Target, a lysozyme inhibitor LprI family protein: MWMRMMAALAGVSVGLSGMAAMAHADPAYDRCLQTASTNVAMGSCGSDLLKRSEAALGVAWKSAFALTSGQSKRDLLAEQRAWIAFKDASCKFYANGERGREGMVLSFPACRAKVIDDRVQALRLIARDLRPR

Starting minibinder, 66 residues: VDEIFDLAEQLLEDADNSDLDDEDRRDLKEVEDIANRVAVNPDDEEQGRKDLAFLRRVARRRGLIE

The site is mostly helical. The binder's first helix lies along target Lys73, Arg74, Leu77, Arg81 and Ile84, while its second covers target Leu57, Trp61 and Phe65. All structures and outcomes here come from computation, not experiment. Each mutant is compared with the parent, meaning the best design up to that point.

Mutant 1 combines Phe5Arg, Glu32Gln and Val38Ile. In the parent, Phe5 rests against target Leu77, Arg81 and Ile84, Glu32 touches target Phe65 and pairs with Lys73, and Val38 grazes target Ile84. Together, the edits produce a large loss in predicted binding. No reliable pose emerges. Putting a positive charge beside target Arg81 is a plausible cause, but the edits cannot be separated.

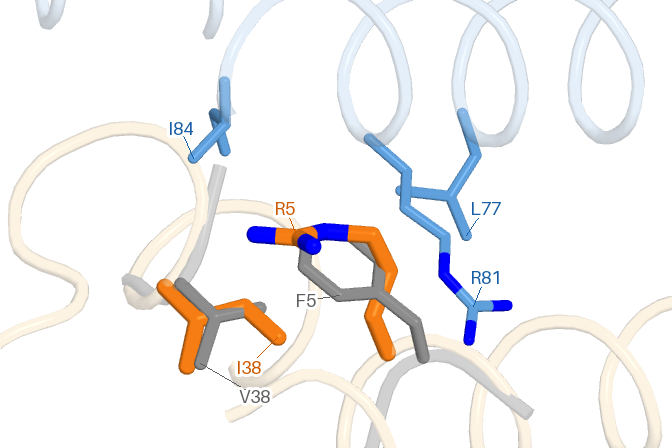
Phe5Arg and Val38Ile overlaid on the parent's pose, with old side chains gray, new ones orange, and target Leu77, Arg81 and Ile84 blue. In every panel, a dashed line is a polar contact in that particular model; only those that persist from model to model count as bonds in the text.

Mutant 2 carries Ala8Ser, Leu12Glu and Ala35Arg. Ala8 just reaches target Leu77, Leu12 lies against target Lys73 and Arg74, and Ala35 meets target Phe65 and Leu77. According to the prediction, this variant binds far worse than the parent. Glu12 forms a salt bridge with target Lys73, but Arg35 brings a like charge near that lysine, and binder Glu9 loses its bridge to target Arg81. Repulsion and lost packing may outweigh the new pair.

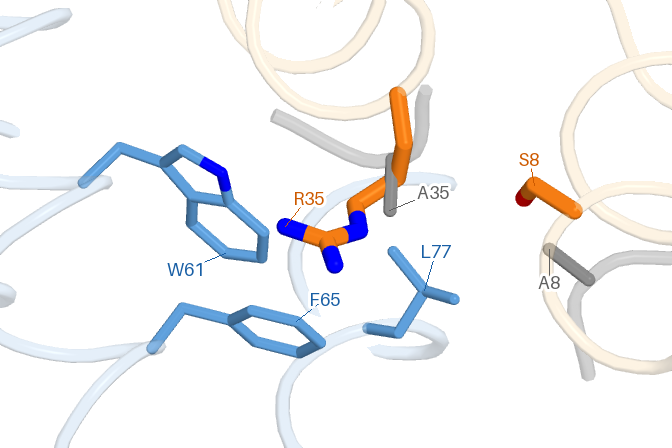
Ala35Arg and Ala8Ser with target Trp61, Phe65 and Leu77.

Mutant 3 has Glu13Asp, Asp16His and Ala39Lys. Glu13 touches target Arg74, Asp16 bridges to that arginine and touches target Gly70, and Ala39 sits on target Trp61 with a backbone hydrogen bond to Gln80. Scored against the parent, its modelled binding is far worse. It has no dependable placement, though a lost acid and crowding at position 39 are both reasonable suspects.

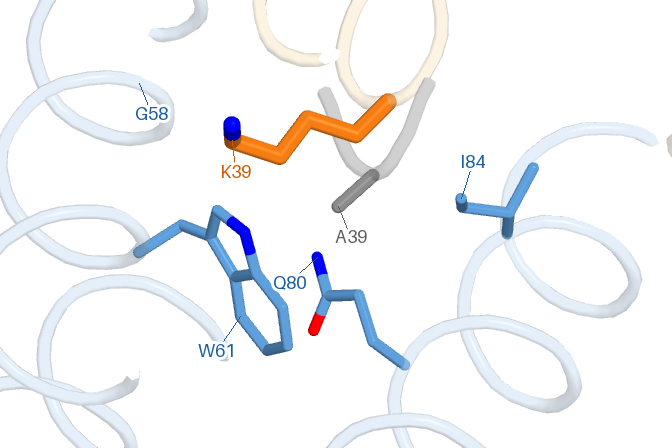
Ala39Lys with target Gly58, Trp61, Gln80 and Ile84.

Mutant 4 is Arg37Phe, at a second-helix position with no lasting target contact. The edit produces no net change in predicted binding. Phe37 also stays off the target, and shifts elsewhere may cancel: binder Pro42 gains contact with target Ile84, for example, while binder Glu32 loses its contacts.

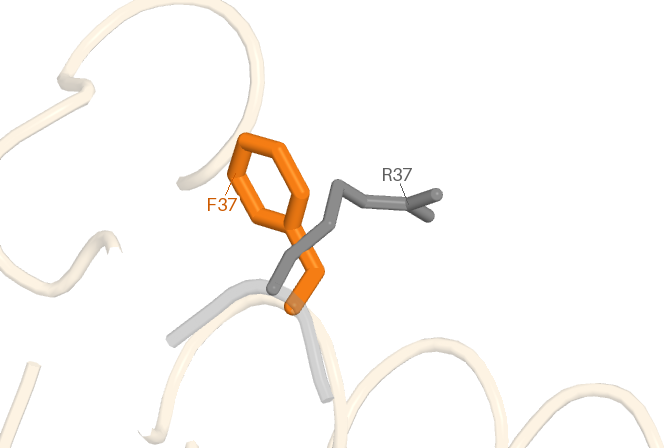
Arg37Phe, with no target residue near enough to draw.

Mutant 5, Asp19Pro, changes a loop residue that does not engage the target. It is predicted to bind about as well as the parent. Proline makes no consistent contact either, and the loop seems to tolerate its rigidity.

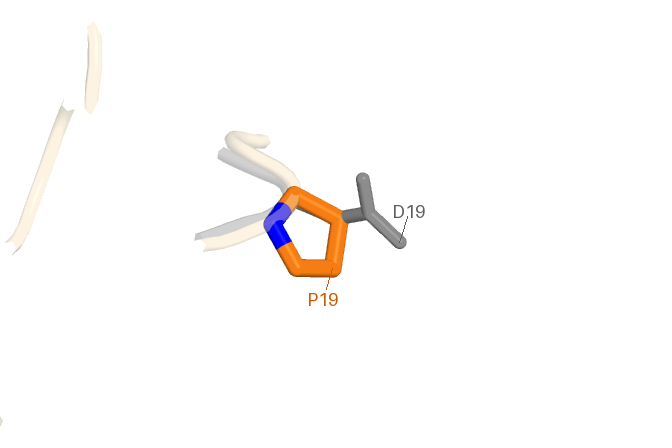
Asp19Pro, with no target residue in drawing range.

Mutant 6 combines Glu13Arg, Asp16Tyr and Glu32Leu. Glu13 and Asp16 both meet target Arg74, and Glu32 meets target Phe65 and Lys73. Its computed binding is judged far worse than the parent's. The model finds no convincing pose, plausibly because three acids facing a basic patch are gone and a positive charge is added.

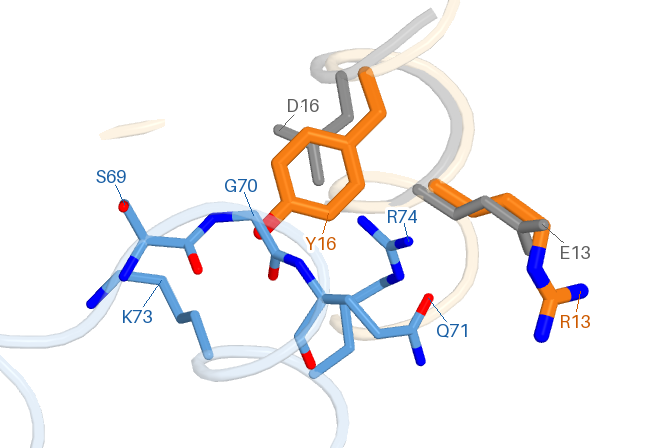
Asp16Tyr and Glu13Arg overlaid on the parent's pose, near target Gly70, Lys73 and Arg74.

Mutant 7 is Asn41Tyr, in the loop after the second helix, where asparagine has no stable target partner. Introduced into the parent, it produces a gain in predicted binding. Tyr41 lies against target Glu54, and binder Ala39, Val40 and Pro42 pick up target Gln80, Glu54 and Ile84 respectively, although some other contacts lapse. The ring probably extends the edge of the interface. Asn41Tyr is the first edit carried forward.

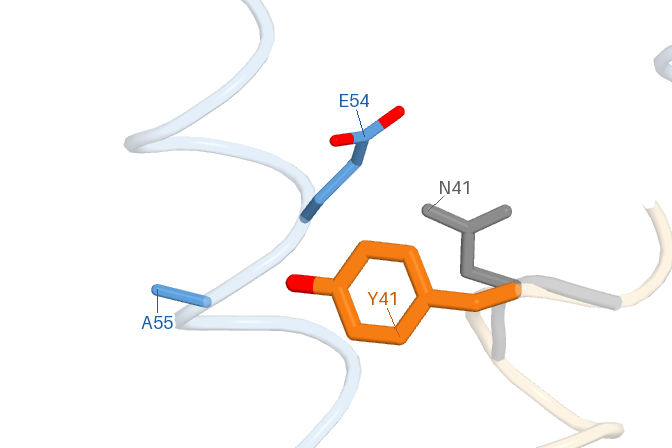
Asn41Tyr with target Glu54 and Ala55.

Mutant 8, Glu13Asp, shortens a first-helix acid that leans on target Arg74. According to the prediction, it binds much like the new parent. Asp13 adds a salt bridge to that arginine, perhaps offset by aspartate's poorer fit in a helix. The edit is not kept.

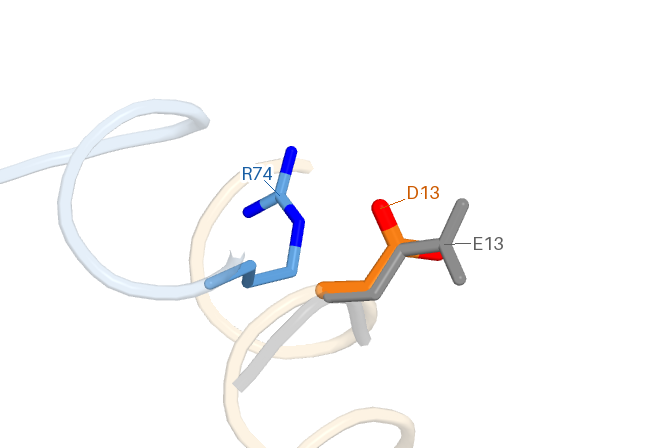
Glu13Asp with target Arg74.

Mutant 9, Phe5His, replaces the ring that spans target Leu77, Arg81 and Ile84. Against the parent, its computed binding is far worse. His5 holds only the arginine, which suggests that a smaller, more polar ring cannot cover the two hydrophobic residues.

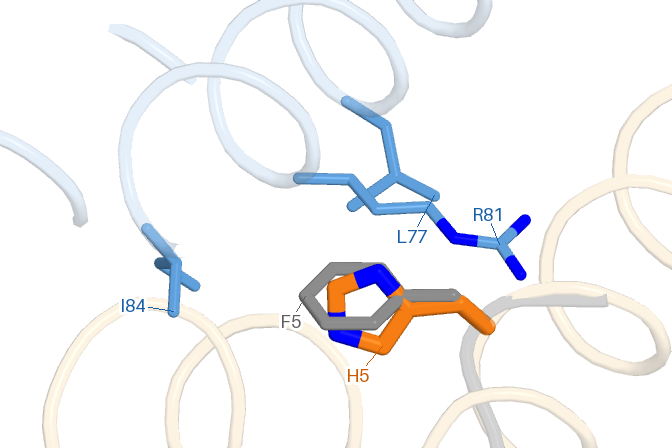
Phe5His with target Leu77, Arg81 and Ile84.

Mutant 10, Asp6Gln, neutralizes a first-helix residue salt-bridged to target Arg81. The edit produces a loss in predicted binding. Gln6 hardly reaches the arginine, which also loses its backbone hydrogen bond with binder Asp2 and its bridge with binder Glu9. Asp6 may hold it in position for the whole acidic cluster.

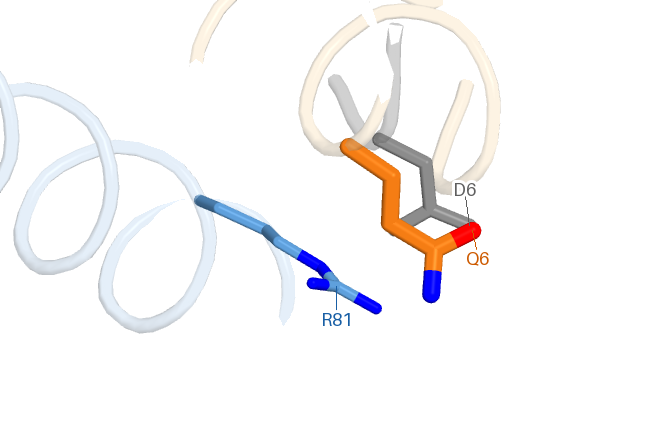
Asp6Gln with target Arg81.

Mutant 11 carries Glu13Arg, Asp16Glu and Ala39Tyr. Both acids contact target Arg74 in the parent, and Ala39 sits against target Trp61 and Gln80. The variant is predicted to bind far worse. Glu16 keeps the salt bridge and Tyr39 reaches further, to target Leu77 and Arg81, but Arg13 puts a positive charge beside target Arg74. Binder Phe5 loses target Leu77, and binder Leu12 loses its packing. Repulsion, wedging by the tyrosine, or both could be responsible.

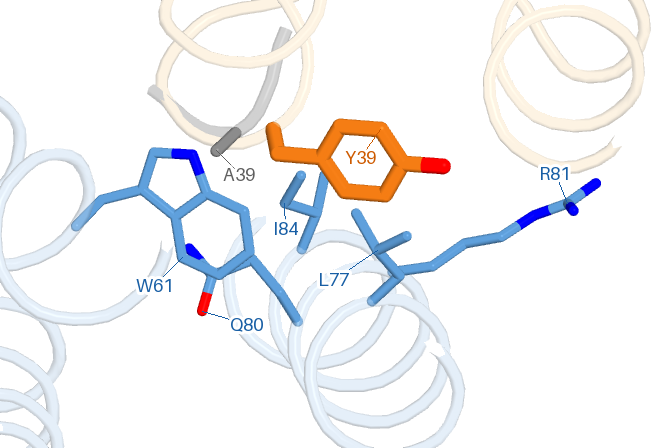
Ala39Tyr with target Trp61, Leu77, Gln80, Arg81 and Ile84.

Mutant 12, Glu32Tyr, replaces the second-helix acid that touches target Phe65 and pairs with Lys73. Its modelled binding is judged roughly equivalent to the parent's. Tyr32 lies against both residues, so packing apparently makes up for the salt bridge. The parent stays.

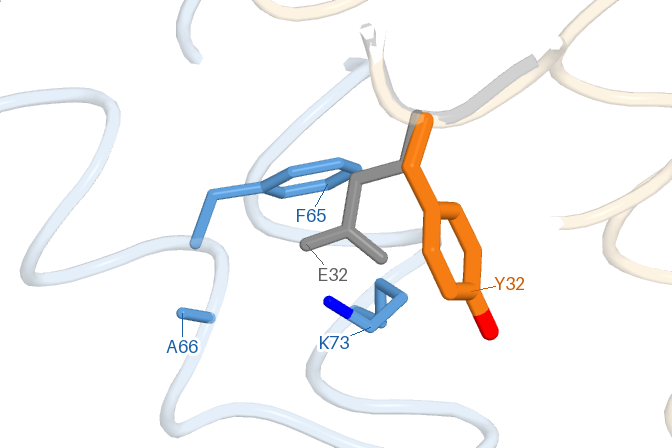
Glu32Tyr with target Phe65, Ala66 and Lys73.

Mutant 13, Glu13Gln, removes a charge next to target Arg74. It produces no net change in predicted binding and is not kept. Gln13 preserves the contact, suggesting that this particular charge is dispensable.

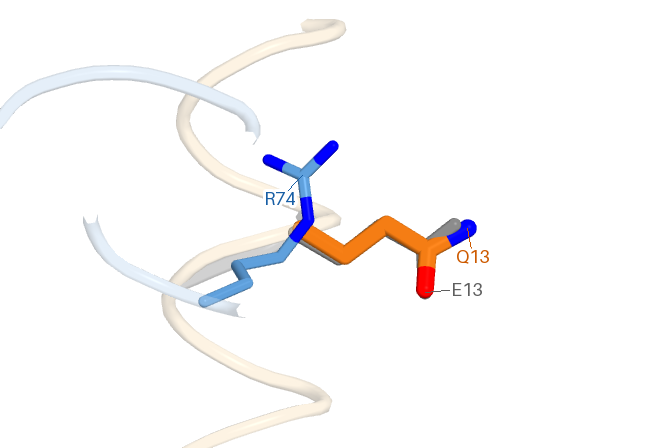
Glu13Gln with target Arg74.

Mutant 14 combines Ala8Ile, Val40Ala and Arg49Ala. Ala8 only brushes target Leu77, Val40 touches target Glu54 and Leu57, and Arg49, in the binder's third helix, has no persistent target contact. According to the prediction, this variant binds better than the parent. Ile8 now rests on target Leu77, while Ala40 retains target Leu57. Better coverage of Leu77 is an appealing explanation, but no mutant isolates it. All three edits are carried forward.

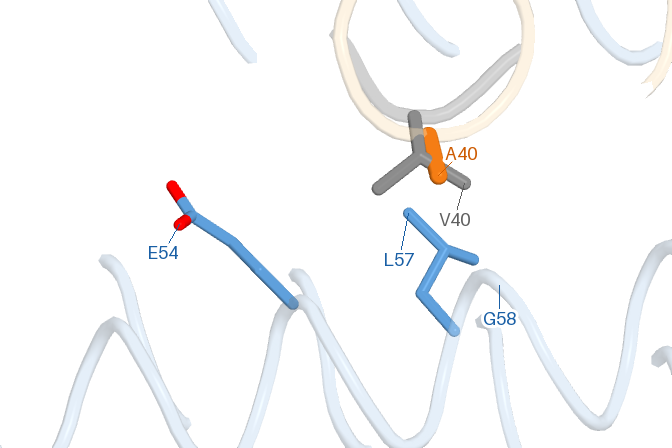
Val40Ala with target Glu54, Leu57 and Gly58.

Mutant 15 has Leu12Ile, Ala40Ser and Tyr41Lys. Leu12 lies along target Lys73 and Arg74, Ala40 touches target Leu57, and Tyr41 touches target Glu54. Scored against the new parent, its computed binding is far worse. Each replacement keeps those partners, and Lys41 even adds a salt bridge, so the direct contacts do not explain the drop. Binder Ala39 and Pro42 do lose packing against target Gln80 and Ile84, hinting that this end sits less well.

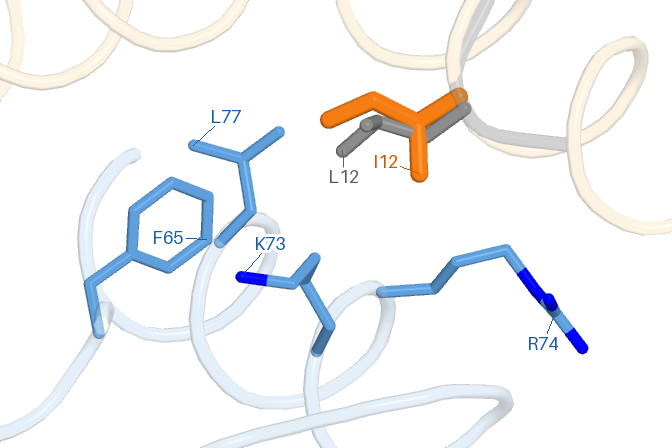
Leu12Ile with target Phe65, Lys73, Arg74 and Leu77.

Mutant 16, Leu12Arg, changes only the leucine lying against target Lys73 and Arg74. Introduced into the parent, it produces a large loss in predicted binding. No trustworthy pose results. Leucine probably suits the hydrocarbon stems of those side chains, whereas arginine would repel their charged tips.

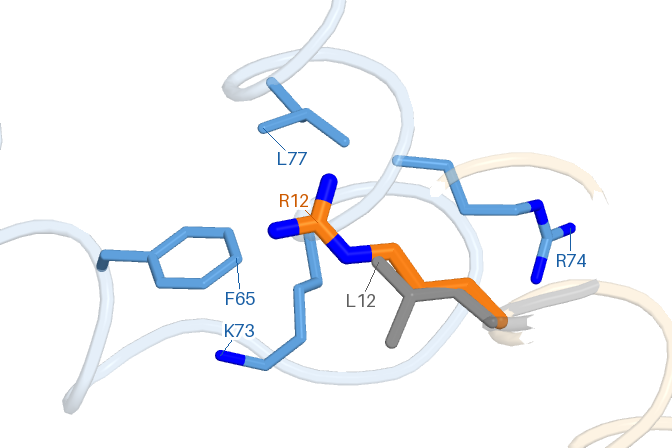
Leu12Arg overlaid on the parent's pose, with target Phe65, Lys73, Arg74 and Leu77.

The best design overall is mutant 14, which carries Ala8Ile, Val40Ala, Asn41Tyr and Arg49Ala. Its interface is modelled with confidence, and it is predicted to bind far better than the start.

Its sequence: VDEIFDLIEQLLEDADNSDLDDEDRRDLKEVEDIANRVAAYPDDEEQGAKDLAFLRRVARRRGLIE

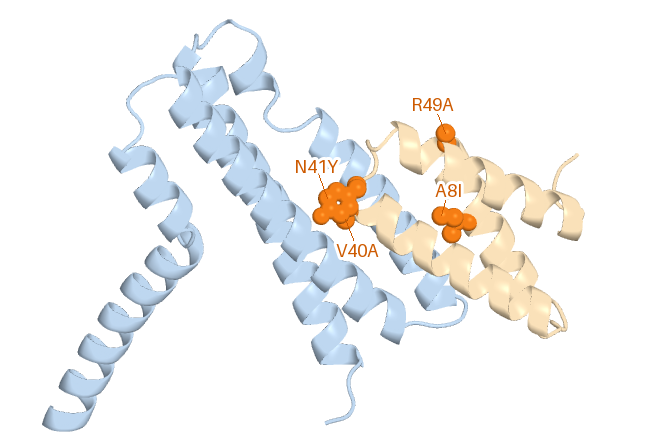
The final complex, with the target pale blue, the binder pale orange and the side chains that differ from the start as orange spheres.

For this target, the predictions favor a first helix that combines hydrophobic packing with well-placed acids. That means Phe5 over target Leu77 and Ile84, possibly helped by Ile8, and Leu12 along target Lys73 and Arg74. Binder Asp2, Asp6 and Glu9 surround target Arg81, and binder Asp16 pairs with target Arg74, although of these acids only Asp6 is tested alone. Binder position 13 accepts Glu, Asp or Gln.

On the second helix and the following loop, they favor Glu or Tyr at 32 against target Phe65 and Lys73, and Tyr41 against target Glu54. The best design also has alanines at 35, 39 and 40, facing target Phe65, Trp61 and Leu57. The predictions argue against a polar residue at 5, neutralizing Asp6, and positive charge facing the target's basic residues, most clearly at binder position 12. Bulky side chains at 35 and 39 also look risky, though that evidence comes only from combined edits.